Side-chain changes in a minibinder for a PIN domain protein

The target is a PIN domain-containing protein from Gammaproteobacteria, possibly a single domain of it: MKLLVDNNILIQILAPSQTGLTHPETSAILDRVAERAQAFVSEAEKRNALILIPTPVLSEFLIGVEASKYQEYLDVLNGSACFEVVDFDTAAAIECAELPDRKELAQISPGQVASKLKYDRQIVGIALAAMTDEVWSHDDSLRKIASAKGLAIKSLADIEPPAVQGQMFPPDEDA

The starting design is a 74-residue minibinder: SLEERAREVRRTVLEEQARGILDKASSTKNEFKLEHYREGVRRIIKDKEFDSDAFLEELTPEQREFFLEQRAAV

The predicted pose of the binder on its target:
């Protein structure tokens, strides 16, 4: 199993922060996003799945962190058995070139700017070239383009956060 | 024809995918990743547009050995 992630999910795996991520179908705010991201990694390890990080996604992640920390994050990714950085390579470039043109993609994901569609095309090209089984994203445009190419689409809404632990008694919602 | 073009593009993509996987397999000793690379190569070999005999001629001896092991397993 190969599971490709976008930057919003990668952030929650490597450097969790407050976010406004939503359930893709209902638009409701998703709770406990960082815990769901940890559950996602744990589930991937149990299934012997490989988590794919496209190089454009890695680039976007690194823009948001200090350069003094680049090697620390790369060491985490390279030291883990379940992560793989996947390049926008020749196969990905060909897959990207074979996607529907921007006019057709604008019909699939209306209201997107050209630079966003270009980025999304590159991610889907990488997903296809890497033989990705599931694309994990909360981004509506990326999800629609990937789905139009027959890729399975998931998000952190599809995984339950872990049960609360470490209390002698459950949290006091009864009192 | 559009069908012939699509088959030609598919064949080129499969060759580039196989090259990429074999390069990664040559540079790692991580057994979990190696098994994913083996699976990837087998999926490519099973595709009817892929000509494995022609592809073998491009490989180093180490890559050829890895590839042939996967072809035998298909």
């Amino acid at each position: 199993m190969k599971l490709l992630v976008d930057n919003n999910i990668l952030i929650q795996i490597l450097a969790p922060s407050q976010t406004g991520l939503t359930h893709p179908e209902t638009s409701a705010i998703l709770d406990r996003v960082a815990e769901r991201a940890q559950a996602f990694v744990s589930e991937a390890e149990k299934r012997n799945a490989l988590i794919l990080i496209p190089t454009p996604v890695l680039s976007e992640f690194l823009i948001g962190v200090e350069a003094s920390k680049y090697q620390e994050y790369l060491d985490v990714l390279n030291g883990s058995a379940c992560f793989e950085v996947v390049d926008f390579d020749t196969a990905a470039a060909i897959e990207c070139a074979e996607l529907p043109d921007r006019k057709e993609l604008a019909q699939i994901s209306p209201g997107q700017v050209a630079s966003k569609l270009k980025y999304d095309r590159q991610i889907v090209g990488i997903a296809l070239a890497a033989m990705t089984d599931e694309v994990w994203s909360h981004d509506d445009s990326l999800r629609k383009i990937a789905s139009a190419k027959g890729l399975a689409i998931k998000s952190l809404a599809d995984i339950e956060p872990p049960a609360v632990q470490g209390q002698m008694f459950p949290p006091d919602e009864d009192a | 024809s559009l069908e012939e073009r699509a088959r030609e593009v598919r064949r080129t993509v499969l060759e580039e995918q196989a090259r990429g996987i074999l390069d990664k397999a040559s540079s790692t000793k991580n057994e979990f990743k190696l098994e994913h690379y083996r699976e990837g190569v087998r999926r490519i070999i099973k595709d009817k547009e892929f000509d494995s005999d022609a592809f073998l001629e491009e490989l180093t001896p180490e890559q050829r050995e890895f590839f042939l092991e996967q072809r035998a397993a298909v």

All structures and binding outcomes here are computed, not measured.

Two binder helices lie against the target. On the first, R5 and R10 form salt bridges with target E98 and E95, respectively. Binder V9, V13 and E16 follow the target helix bearing those glutamates, Q17 reaches the backbone of target L128 and A129, and K24 pairs with target E84. On the second, F32, K33, H36 and Y37 cover the loops and strands around target L50 and E84, while R43 and I44 meet target M131.

1. Q17→A shortens a glutamine that hydrogen-bonds to the backbone of target L128 and A129. In predicted binding, the variant underperforms the starting design, which remains the current lead. It cannot be placed reliably on the target, but alanine is plausibly too short to fill this site.

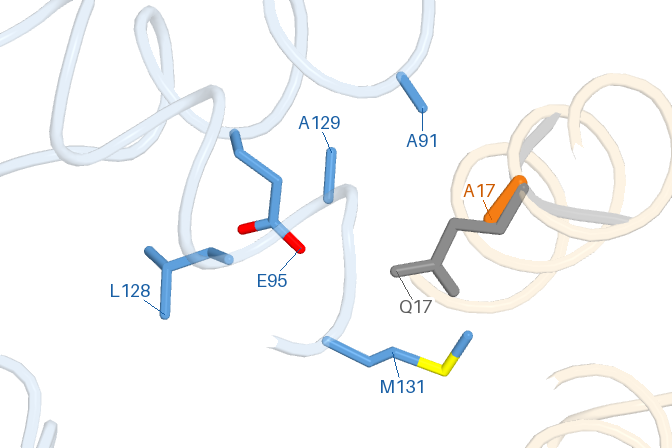
Q17→A overlaid on the earlier pose near target L128 and A129, with the old side chain gray, the new one orange and target residues blue. Throughout, dashed lines are the polar contacts of just the one model drawn; the text counts only contacts that most of the models share.

2. Q17→K puts a positive charge in place of the same backbone-bonding glutamine. This binder is predicted to bind about as strongly as the current lead, so Q17 stays. Lysine keeps the bond to target L128, touches A129 and forms a salt bridge with E95. Its length probably lets it stand in for glutamine.

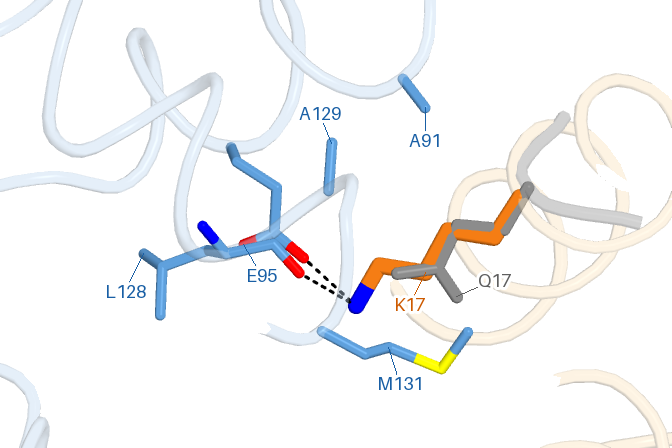
Q17→K beside target E95, L128 and A129.

3. The change F32→R replaces an aromatic ring resting on target A81. The predicted outcome for binding is a large improvement, and this becomes the current lead. Arginine pairs with target E45, lies against N48 and A81, and hydrogen-bonds to the A49 backbone. Binder N30 also reaches target A81. Removing a bulky ring from a fairly polar site may matter more than any new bond.

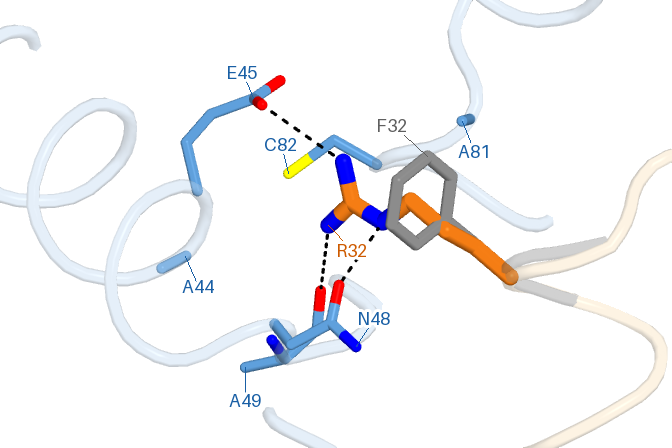
F32→R among target E45, N48, A49 and A81.

4. R32→S removes the arginine that pairs with target E45. For this binder, the change is predicted to be roughly binding-neutral, and R32 stays. Serine makes only a hydrogen bond to target N48, which suggests that the salt bridge is dispensable.

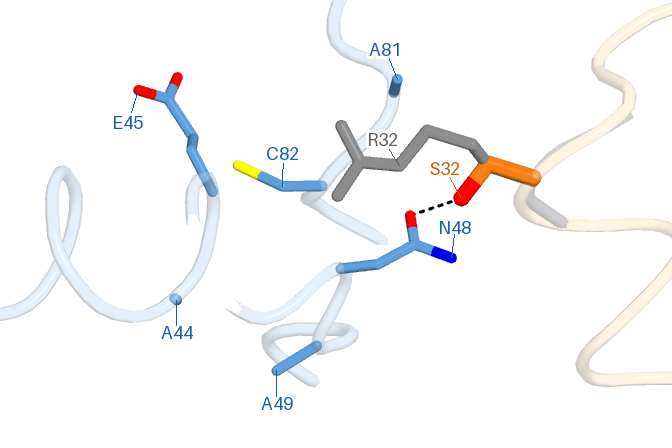
R32→S near target E45 and N48.

5. R32→E reverses the charge facing target E45 and the A49 backbone. Predicted affinity goes down, and the change is dropped. Glutamate touches only target A81, although binder K33 gains a salt bridge with target E84. Repulsion from target E45 and nearby backbone oxygens is a likely cause.

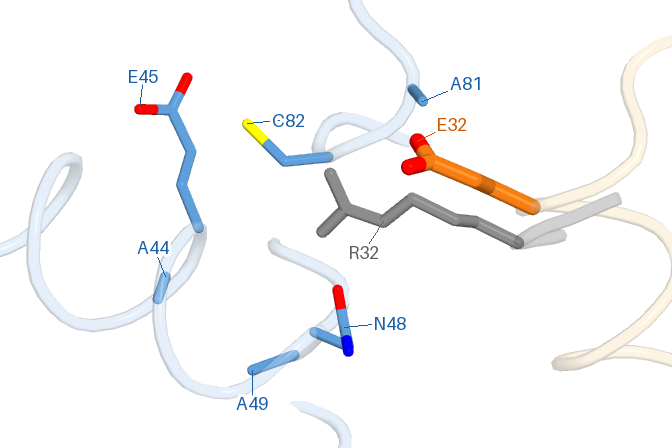
R32→E near target E45, A49 and A81.

6. I21→D + R32→W alters an isoleucine that grazes target M131 and the arginine beside target E45 and N48. The variant is expected to bind far less avidly than the current lead and is set aside. With no dependable placement, there are no contacts to interpret. A charge near target M131, a bulky ring at binder position 32, or both could be responsible.

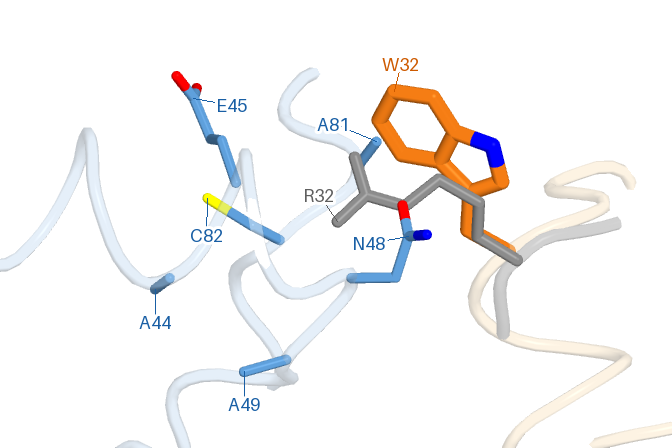
R32→W with target E45, N48 and A81.

7. V13→M + H36→F replaces a valine against target I94 and E95, and a histidine that touches target M1, A49 and L50 and bonds to the N48 backbone. In modelled binding, the variant falls far short of the current lead and is dropped. Methionine meets target T90, A91 and I94, while phenylalanine settles among target residues including L50, L52 and V86. The binder shifts, and its R5 and V9 lose target E98. The new hydrophobic contacts may come at the expense of the overall fit.

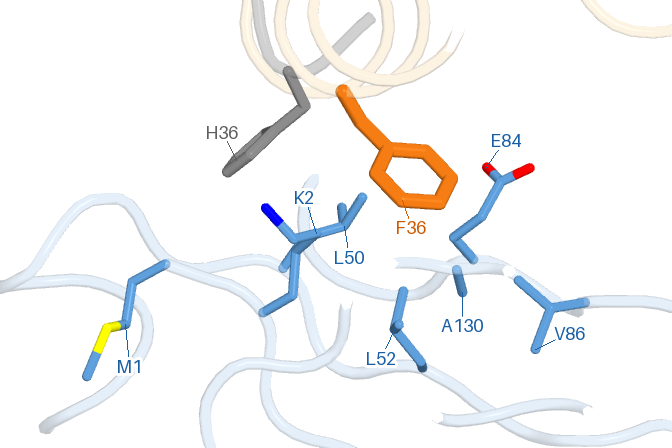
H36→F among target L50, L52, E84 and V86.

8. E16→L replaces a glutamate lying against target T90 and A91. This binder is predicted to bind more strongly and becomes the current lead. Leucine touches the same residues. Their methyl groups probably suit a nonpolar neighbor better than a carboxylate, which is costly to withdraw from water.

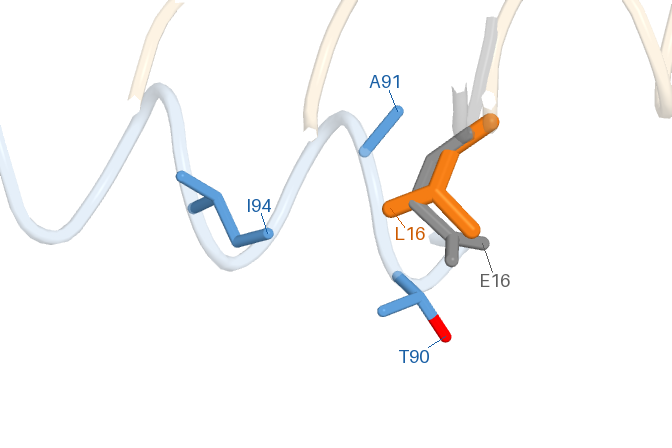
E16→L beside target T90, A91 and I94.

9. The change R32→V removes an arginine that now bonds to the backbone of target A44 and A49 and touches N48, A81 and C82. The computed outcome for binding is essentially no change, so R32 stays. Valine only brushes target N48 and A81, again suggesting that arginine's contacts add little.

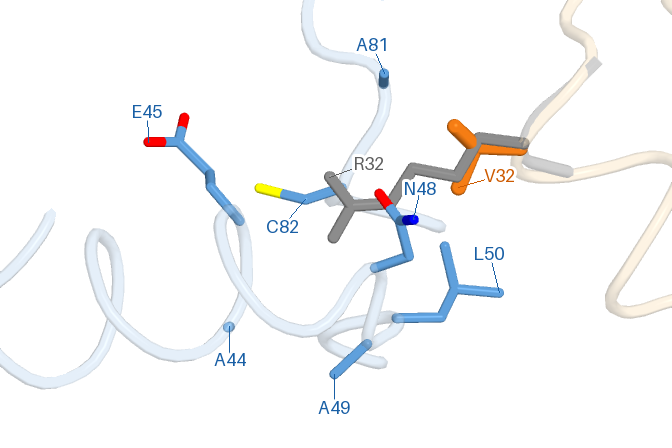
R32→V near target A44, N48, A49 and A81.

10. V13→S puts a small polar residue where valine meets target I94 and E95. The change is predicted to hinder binding and is not kept. Serine and binder Q17 both hydrogen-bond to target E95, but contact with target I94 and the bond from Q17 to target A129 disappear. The new bonds apparently do not repay those losses.

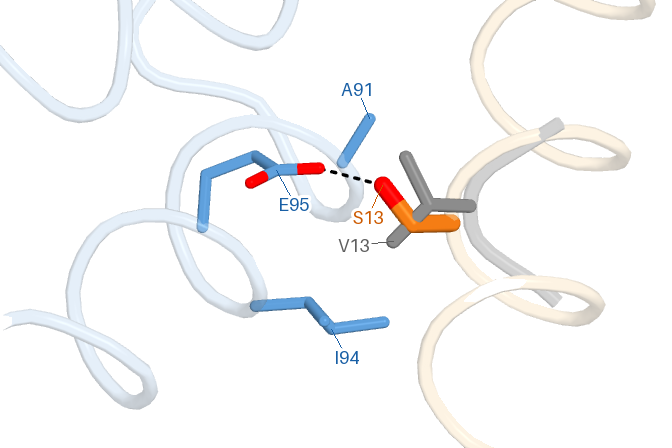
V13→S beside target I94 and E95.

11. V13→K + I44→A replaces that same valine and an isoleucine resting on target M131. Under this pair, predicted affinity goes down sharply, and neither change is kept. Lysine forms salt bridges with target E95 and E98, but alanine makes no lasting contact, and binder V9 loses target E98. Lost nonpolar packing may outweigh the charge pairs, though neither change can be blamed alone.

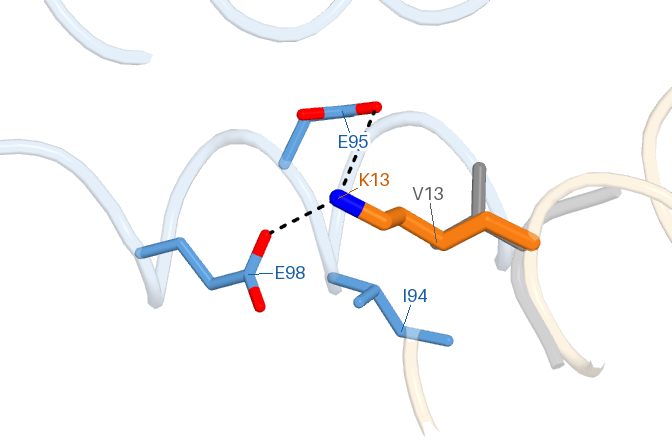
V13→K with target I94, E95 and E98.

12. R43→Q neutralizes an arginine that touches target M131 and pairs with D133. The variant is expected to bind about as well as the current lead, which keeps R43. Glutamine retains the contact with target M131, so the salt bridge seems to contribute little.

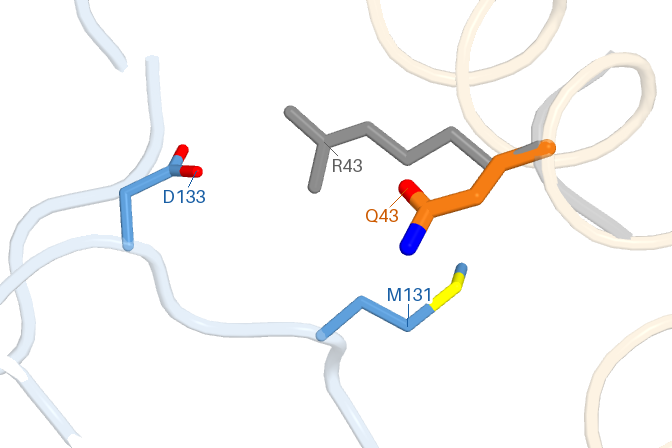
R43→Q beside target M131 and D133.

13. V9→K + H36→S replaces a valine against target E98 and the histidine spanning target N48, A49 and L50. In predicted binding, the variant greatly underperforms the current lead and is discarded. Lysine hardly reaches target E98 despite its opposite charge, and serine only skims target K2 and L50. Looser contact at either site could explain the loss.

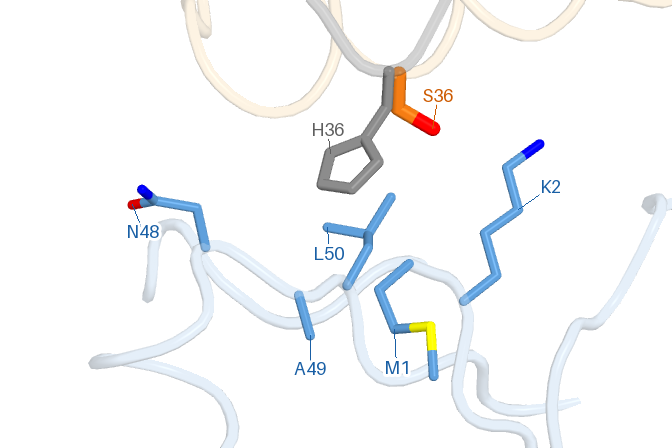
H36→S near target K2, N48, A49 and L50.

14. R32→P + Y37→L replaces the arginine beside target N48 and A81, and a tyrosine that touches and hydrogen-bonds to target E84. This binder is predicted to bind far more weakly than the current lead and is dropped. Neither new residue holds a contact, the binder moves, and its K24 loses target E84. Proline may distort the helix, and leucine cannot supply tyrosine's hydrogen bond, but their effects are not separated here.

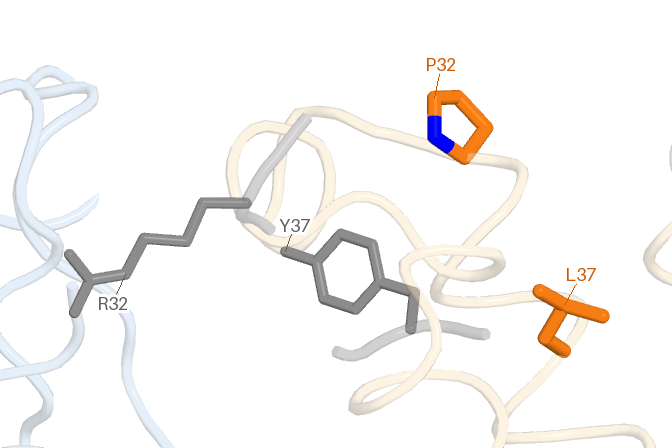
R32→P + Y37→L, with the earlier binder overlaid on the variant's pose.

15. Q17→M + R32→V replaces the glutamine bonded to the backbone of target A129 and the arginine bonded to that of target A44 and A49. The predicted outcome for binding is an improvement, and both changes enter the current lead. Methionine lies against target A129 and M131, and valine against target N48. Since R32→V alone is about neutral in step 9, methionine probably supplies the gain through nonpolar packing.

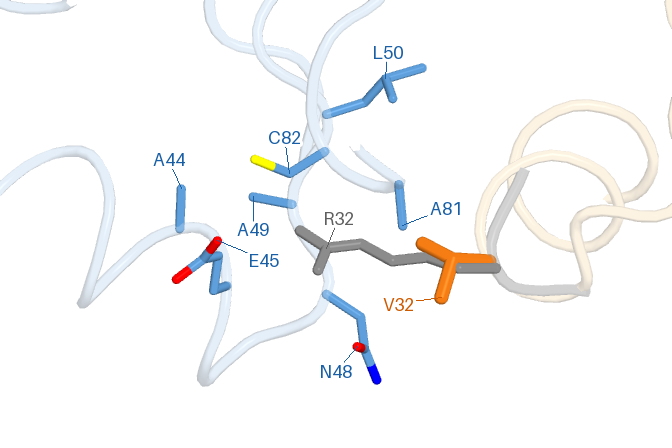
R32→V with target N48, A49 and A81.

16. K33→M replaces a lysine that rests on target L50 and hydrogen-bonds to the F83 backbone. The change is predicted to hinder binding, so K33 stays. Methionine touches target L50, A81 and E84, while binder V32 trades target N48 for A81. The likely cost is the backbone bond, which methionine's side chain cannot donate.

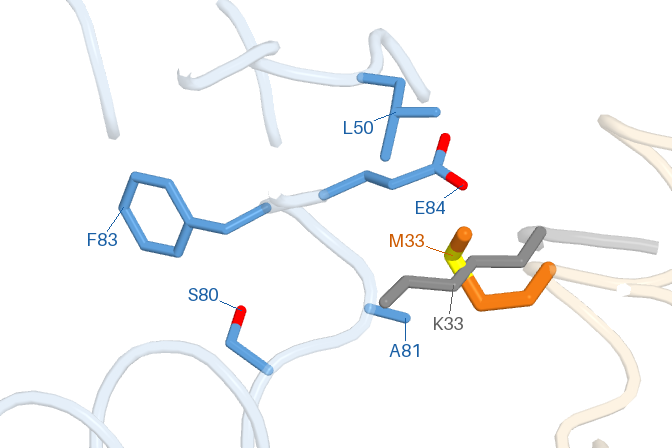
K33→M among target L50, A81, F83 and E84.

The best design overall comes from step 15. It carries E16→L + Q17→M + F32→V relative to the start, is predicted to bind far better, and has a confidently modelled interface.

Its sequence is: SLEERAREVRRTVLELMARGILDKASSTKNEVKLEHYREGVRRIIKDKEFDSDAFLEELTPEQREFFLEQRAAV

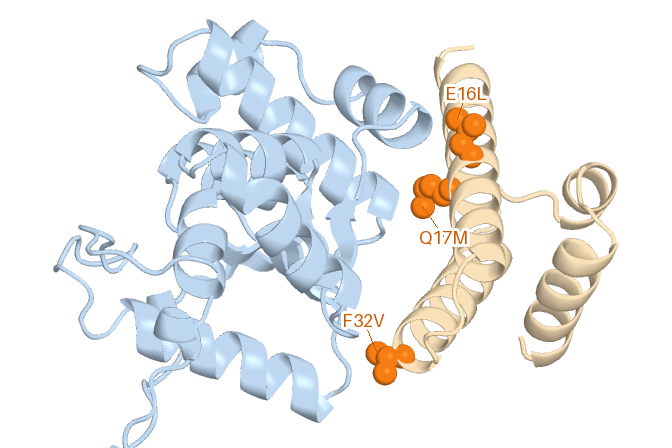
The final complex, with the target pale blue, the binder pale orange and side chains that differ from the start as orange spheres.

On the binder's first helix, the predictions favor nonpolar side chains: valine at 13 against target I94, leucine at 16 over target T90 and A91, and methionine at 17 reaching target A129 and M131. Shrinking to serine at 13 or alanine at 17 is disfavored.

On the second helix, they favor lysine at 33, with its bond to the target backbone. Binder H36, Y37 and I44, like V9 and I21 on the first helix, seem worth preserving, although that evidence comes only from paired changes. Position 32 accepts arginine, serine or valine, while phenylalanine and glutamate fare worse, and tryptophan and proline remain suspect. Position 43 tolerates losing its charge. Overall, the predictions favor close packing and well-placed hydrogen bonds over extra salt bridges.